# Reading a nanobody interface with HxlR, swap by swap

The starting design is a 121-residue nanobody (VHH) that sits against a mostly helical surface of its target, the bacterial HTH-type transcriptional activator HxlR.

Target sequence: MDRTMILDAYDPQCPIRNILARMSDKWSLLVIYTLSQIEKMRFGDLRRAIPDISQKMLTVTLRTLEEDGFVTRTIYPEVPPRVEYALTIRAHSLLPHIQSLIVWAKENMEPIICDRKKAAGGKR

Starting nanobody: EVQLVESGGGVVQPGGSLRLSCAASGFDLKNYIMYWYRQAAGIERELIARISRSGSTLYVDSVKGRFTISRDNSENTMYLQMNSLRAEDTGLYYCAAIEKSLNLLFIGTYWGQGTLVTVSS

Folding the sequences together gives this model.
């Protein structure tokens, strides 16, 4: 009776649909990718690595990733306190899938950009 | 040619130990994030351990305290020390490497062929 795990992609309450929506935005993917390359980073390091992200957006992104178990936030009791972010094992299990998407994008990049230019510059 | 070759699998009794090796050729293992995965029959491959480029380690809860991932950069080899083995640890064990990339254009995940671990009485 209570086995109503909704796996229908067209149901708004589908948990898989929600997970994909939260993790697939450009800021979440960039933060995950950045932390995969540099094991531990402070907030300022992440901002410098992603120069077009705002402080507010990085804060929201890191909070969302921490809530979903992709990022850990560690406070070291120094003066001043040192705060570092790192990927969890769950985030590491996602990395091959992210890389598969990047490989696909690299292979399709030129035709996609070409089609986009045709659409934007065609018959005005 | 980039290759990862696992070895050290075998049959052991519950409570026993094995040490798996993952020998890398064609690249310097120290520049990659390295992983151990396992695959039990009929289920998908699961990540169980990671070692970062700096040598720090992460484990899934089911192996924490029993398994130790390590590497020897001079031998270009990663290891998985498996202690206190249980029947549920039976499976095909793969090593994997995620390419170090200074830009997004050089991307790949490299996989070994796997080595079989059987834990049975």
């Amino acid at each position: 009776m209570d086995r109503t795990m909704i796996l229908d992609a067209y149901d708004p309450q589908c948990p898989i649909r929600n997970i994909l929506a939260r993790m697939s935005d450009k800021w979440s993917l960039l933060v995950i990718y950045t932390l995969s390359q540099i094991e531990k980073m402070r907030f300022g390091d992440l901002r410098r690595a992603i120069p077009d992200i705002s402080q507010k957006m990085l804060t929201v992104t890191l909070r969302t990733l921490e809530e979903d178990g992709f990022v850990t936030r560690t406070i070291y009791p120094e003066v001043p306190p040192r705060v570092e972010y790192a990927l969890t094992i769950r985030a590491h299990s996602l990395l091959p899938h992210i890389q598969s998407l990047i490989v696909w994008a690299k292979e399709n990049m030129e035709p996609i950009i070409c089609d986009r230019k045709k659409a934007a510059g065609g018959k005005r | 040619e980039v290759q990862l070759v696992e070895s050290g699998g075998g049959v052991v009794q519950p409570g026993g130990s094995l040490r798996l090796s993952c020998a890398a050729s064609g690249f310097d293992l120290k520049n990659y994030i390295m992983y151990w995965y396992r695959q039990a029959a009929g289920i998908e491959r699961e990540l169980i351990a990671r070692i970062s480029r700096s040598g720090s380690t992460l484990y899934v809860d089911s192996v924490k305290g029993r398994f130790t991932i390590s590497r020897d950069n001079s031998e270009n080899t990663m290891y998985l020390q498996m202690n206190s083995l249980r029947a549920e640890d039976t499976g095909l064990y793969y090593c994997a490497a995620i390419e170090k990339s200074l830009n997004l254009l050089f991307i790949g995940t490299y996989w070994g062929q796997g080595t079989l671990v059987t834990v049975s009485s």

Numbering is sequential along each chain and follows no antibody scheme. Binder Tyr35, Leu47, Arg50, Leu58 and Val60 gather around target Ile89 and His92. In CDR2, Arg50 forms a salt bridge with target Glu39, to which binder Ser52, Ser54 and Ser56 donate hydrogen bonds. CDR3 reaches target Tyr33, Gln37, Leu95, Gln99 and Ile102.

All structures and outcomes here are computed, and none has been confirmed by experiment. Each variant is compared with the baseline, the best design so far.

## p.Leu104Pro

What happens when proline replaces this CDR3 leucine?

Prediction: The variant outperforms the starting design in silico and becomes the baseline. Leucine lies against target Tyr33 and Ile102, whereas proline keeps only Tyr33, so contacts alone do not explain the gain. Proline restricts the backbone and may hold the loop in a suitable shape.

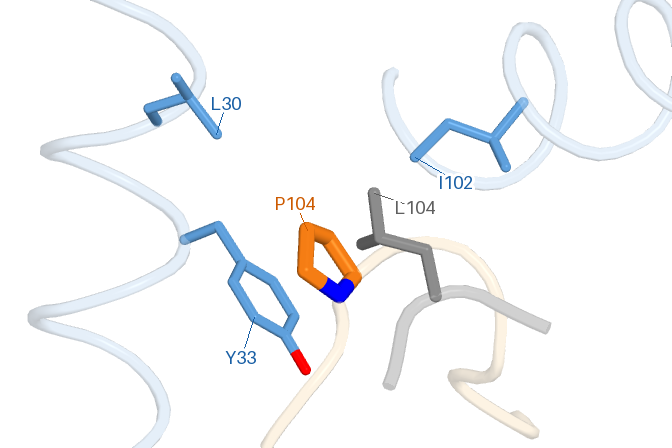
The p.Leu104Pro swap, with the old side chain in gray, the new one in orange, and target Leu30, Tyr33 and Ile102 in blue. In every panel, a dashed line is a polar contact in that particular model; the text goes by what most predictions agree on, which may be fewer bonds.

## p.Leu29Val

Does shortening a CDR1 leucine to valine matter?

Prediction: The ranking is essentially unchanged, and Leu29 stays. Neither side chain keeps a consistent contact with the target, which probably explains the indifference.

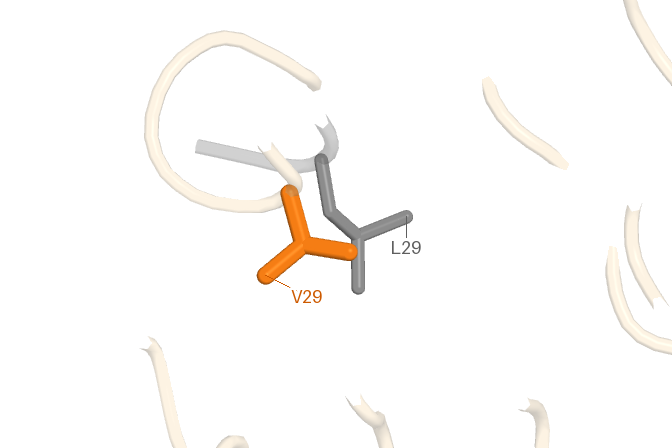
The p.Leu29Val swap, with no target residue near enough to draw.

## p.Tyr35Ser

Serine has a hydroxyl but no ring. How does it fare in place of this CDR1 tyrosine?

Prediction: It ranks far lower, and the baseline keeps Tyr35. Tyrosine both rests against target His92 and hydrogen-bonds to it. With serine, the nanobody cannot be placed reliably, so its contacts are unknown. Serine plausibly lacks both the surface for packing and the reach for that bond.

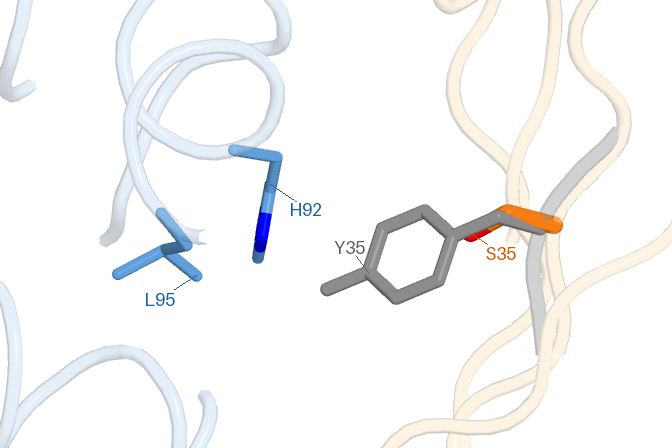
The p.Tyr35Ser swap beside target His92 and Leu95.

## p.Ile107Val

What if this CDR3 isoleucine loses a carbon?

Prediction: The computed effect is neutral, and the swap is not kept. Isoleucine meets target Tyr33 and Gln99, while valine meets only Tyr33. Binder Arg50 also loses its hydrogen bond to target His92, with no evident net cost.

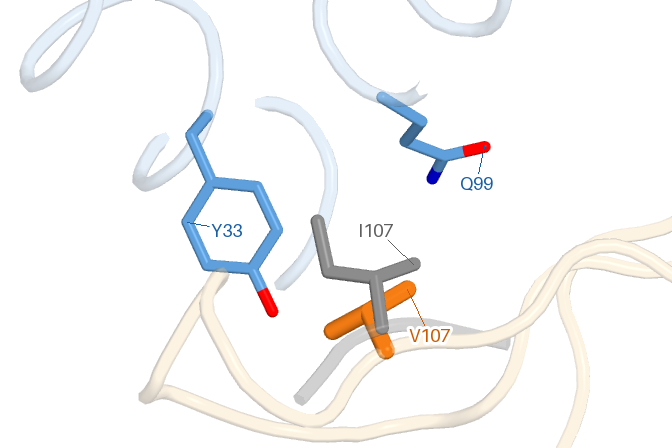
The p.Ile107Val swap with target Tyr33 and Gln99.

## p.Ile107Ser

And if the same position turns small and polar?

Prediction: This variant ranks alongside the baseline, which retains Ile107. Serine still lies against target Tyr33 and exchanges the packing against target Gln99 for a hydrogen bond. Together with valine, it suggests that this position tolerates less bulk and either polarity.

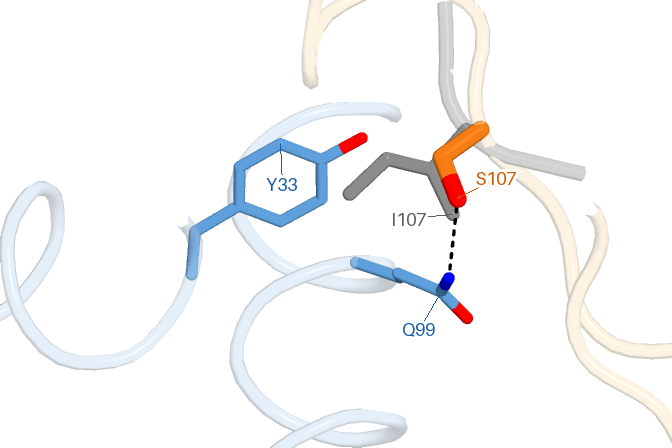
The p.Ile107Ser swap with target Tyr33 and Gln99.

## p.Ser56Ala

What does removing this CDR2 hydroxyl do?

Prediction: The modelled interaction holds about level, and Ser56 remains. Its hydrogen bond to target Glu39 gives way to a glancing contact from alanine. Binder Ser52 and Ser54 also bond to that carboxylate, perhaps making this donor dispensable.

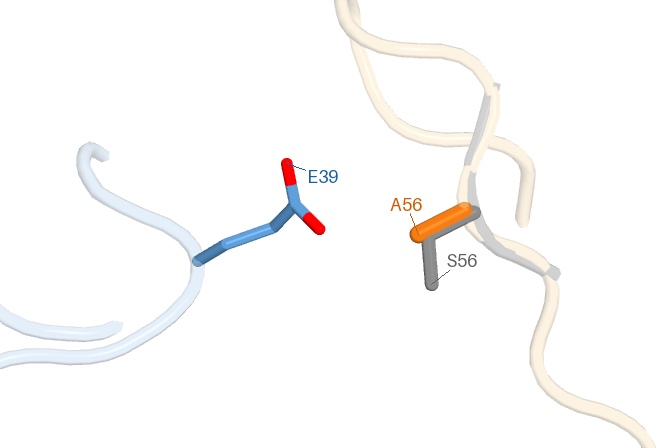
The p.Ser56Ala swap next to target Glu39.

## p.Tyr59Met

How does a flexible methionine compare with this CDR2 tyrosine?

Prediction: The two rank about equally, so the baseline stands. Each merely grazes target Ile89, suggesting that the ring contributes little to the interface.

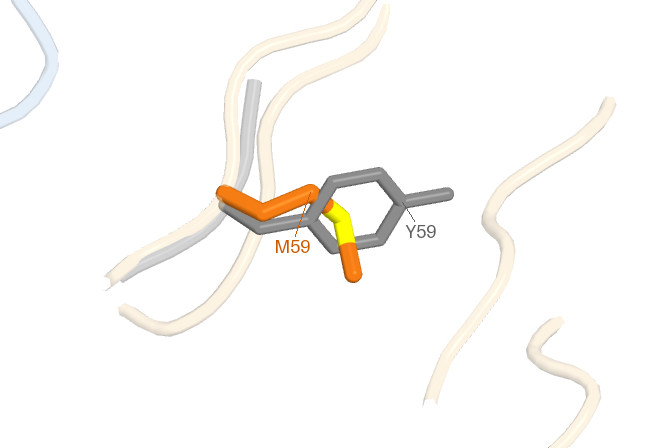
The p.Tyr59Met swap, with no target residue within drawing range.

## p.Glu99Ser

Suppose this CDR3 glutamate becomes an uncharged serine. What follows?

Prediction: The ranking hardly moves, and binder Glu99 is retained. Glutamate only brushes target Gln37, while the serine variant makes a backbone hydrogen bond to it. A new hydrogen bond need not bring a gain, possibly because it replaces bonds to water.

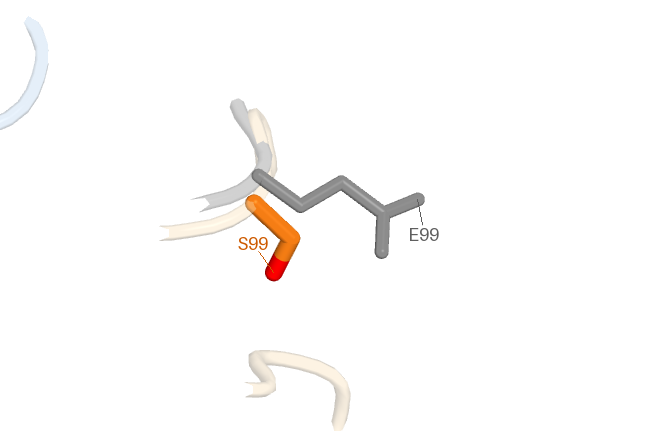
The p.Glu99Ser swap, with no target residue close enough to appear.

## p.Asn103Gly

What comes of exchanging this CDR3 asparagine for glycine?

Prediction: The swap is computed to be unfavorable and is dropped. Asparagine scarcely meets target Tyr33, and glycine gains a backbone hydrogen bond there. However, backbone bonds from binder Ser101 to target Tyr33 and from binder Leu105 to target Lys106 disappear. Glycine's freedom may let the loop rearrange at its neighbors' expense.

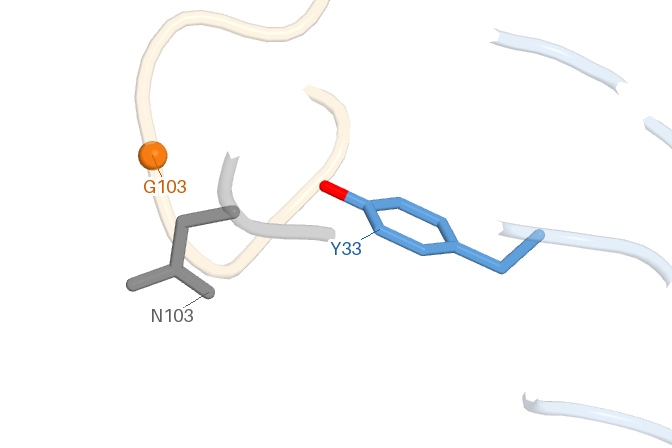
The p.Asn103Gly swap near target Tyr33.

## p.Lys100Gln

Does trading this CDR3 lysine for a neutral amide change anything?

Prediction: There is no appreciable change in rank, and Lys100 stays. Lysine skims target Gln37, and glutamine skims target Gln37 and Ile38, while binder Ile107 stops packing against target Gln99. The positive charge appears unimportant here.

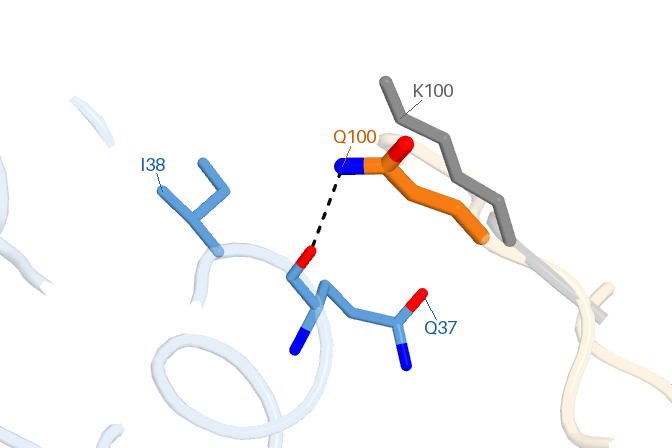
The p.Lys100Gln swap with target Gln37 and Ile38.

## p.Ser101Asn

How does the larger asparagine do in place of this CDR3 serine?

Prediction: It performs on a par with serine in silico and is not adopted. Both residues make backbone hydrogen bonds to target Tyr33 and Gln37. Since the main chain does this work, the side chain probably has some latitude.

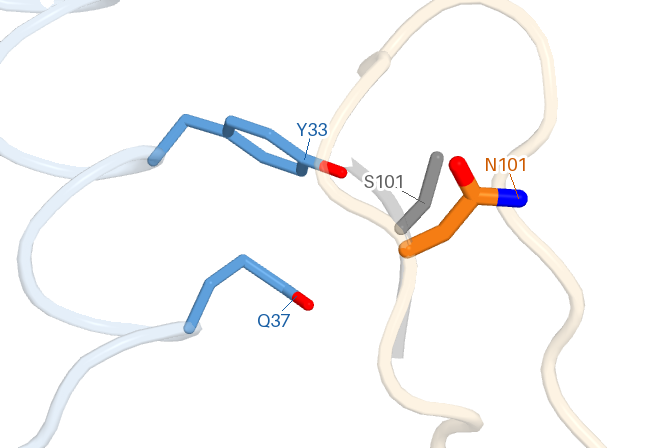
The p.Ser101Asn swap with target Tyr33 and Gln37.

## p.Leu105Lys

What if a positive charge replaces this CDR3 leucine?

Prediction: The modelled interaction gets much weaker, so Leu105 stays. Leucine makes a backbone hydrogen bond to target Lys106, whereas lysine finds no lasting contact. Repulsion between the lysines is one possible cause.

The changes also spread. Binder Ser56 and Ser101 lose hydrogen bonds to target Glu39 and Gln37, respectively, and binder Pro104 leaves target Tyr33. New packing of binder Leu102 against target Tyr33, and of binder Ile107 against target Ile102, does not compensate.

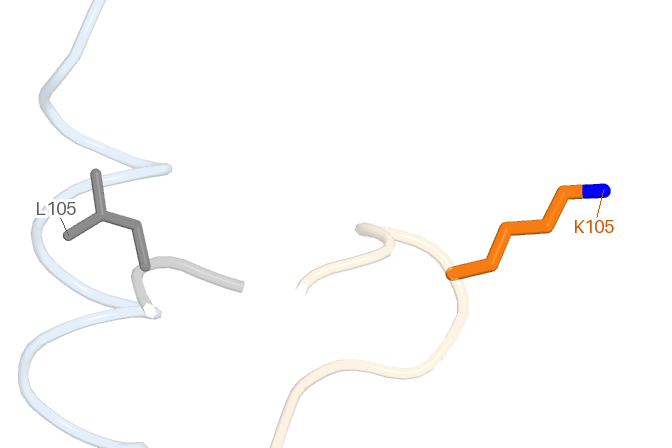
The p.Leu105Lys swap, with the old binder overlaid on the new pose and no target residue near enough to draw.

## p.Leu58Phe

What does an aromatic ring do at this CDR2 position?

Prediction: The variant underperforms in silico by a wide margin and is set aside. Leucine nestles against target Ile89, but phenylalanine yields no trustworthy arrangement of the complex. Both are hydrophobic, so the larger, flatter ring may simply fit poorly.

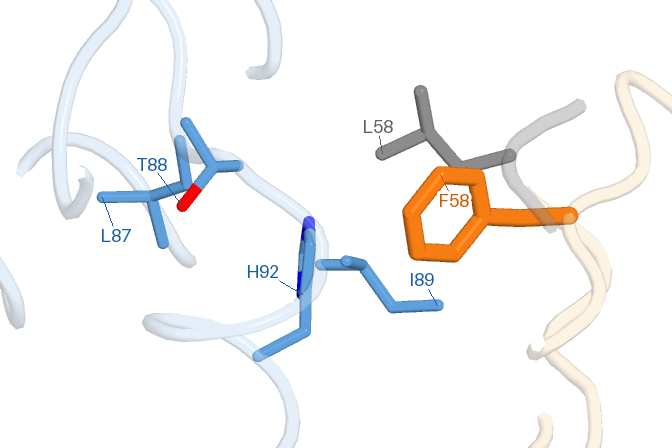
The p.Leu58Phe swap with target Leu87, Thr88, Ile89 and His92.

## p.Thr109Gly

What happens without the side chain of this CDR3 threonine?

Prediction: The predicted effect is negative, and the baseline is unchanged. Threonine hydrogen-bonds to target Gln99, while glycine maintains no target contact. The cost could reflect the missing bond, the missing bulk or a looser backbone.

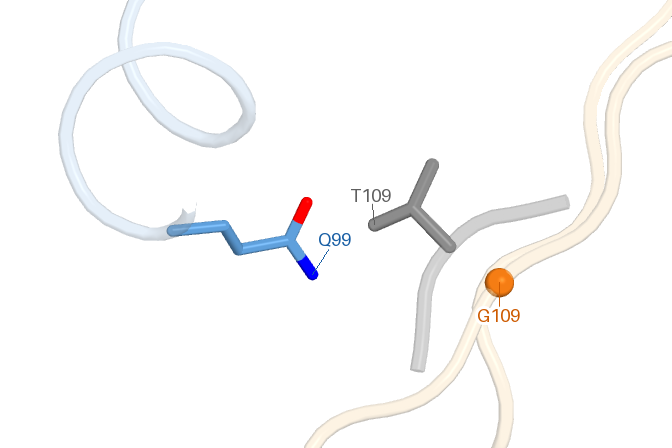
The p.Thr109Gly swap beside target Gln99.

## p.Thr109Ile

And what happens with isoleucine at that position?

Prediction: The variant ranks higher and becomes the baseline. The hydrogen bond to target Gln99 gives way to packing against target Pro96 and Gln99. The gain comes even though binder Arg50 and Ser56 lose their hydrogen bonds to target His92 and Glu39, respectively. Read alongside glycine, this suggests that branched bulk matters more here than a hydroxyl, with isoleucine suiting the nonpolar proline ring.

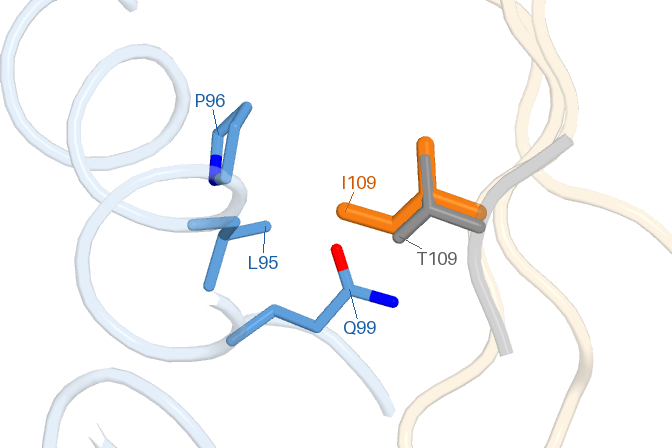
The p.Thr109Ile swap with target Leu95, Pro96 and Gln99.

## p.Leu104Pro/p.Thr109Ile

The best design overall carries p.Leu104Pro/p.Thr109Ile. It ranks far higher than the start, and its interface is predicted with moderate confidence.

Final nanobody: EVQLVESGGGVVQPGGSLRLSCAASGFDLKNYIMYWYRQAAGIERELIARISRSGSTLYVDSVKGRFTISRDNSENTMYLQMNSLRAEDTGLYYCAAIEKSLNPLFIGIYWGQGTLVTVSS

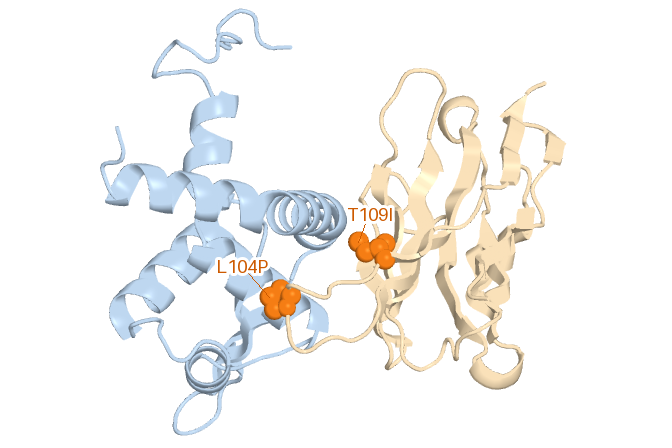
The whole final complex, with the target in pale blue, the binder in pale orange and the side chains changed by p.Leu104Pro/p.Thr109Ile as orange spheres.

## What does HxlR want from a binder?

Around target Ile89 and His92, the predictions favor a hydrogen-bonding aromatic at binder position 35 and leucine at 58, supported by the aliphatic framework residues Leu47 and Val60. Target Glu39 is met by small donors, binder Ser52 and Ser54. These framework and donor roles rest on modelled contacts alone, since no variant tests them.

In CDR3, the predictions favor proline at 104 against target Tyr33 and a branched hydrophobe at 109 against target Pro96 and Gln99. They also favor a loop shape that preserves the backbone hydrogen bonds of binder Ser101 and Leu105. Binder positions 29, 56, 59, 99, 100, 101 and 107 tolerate the swaps tried without gaining from them.

On the binder, the predictions argue against shrinking Tyr35 to serine, enlarging Leu58 to phenylalanine, placing lysine at 105, or introducing glycine at 103 or 109.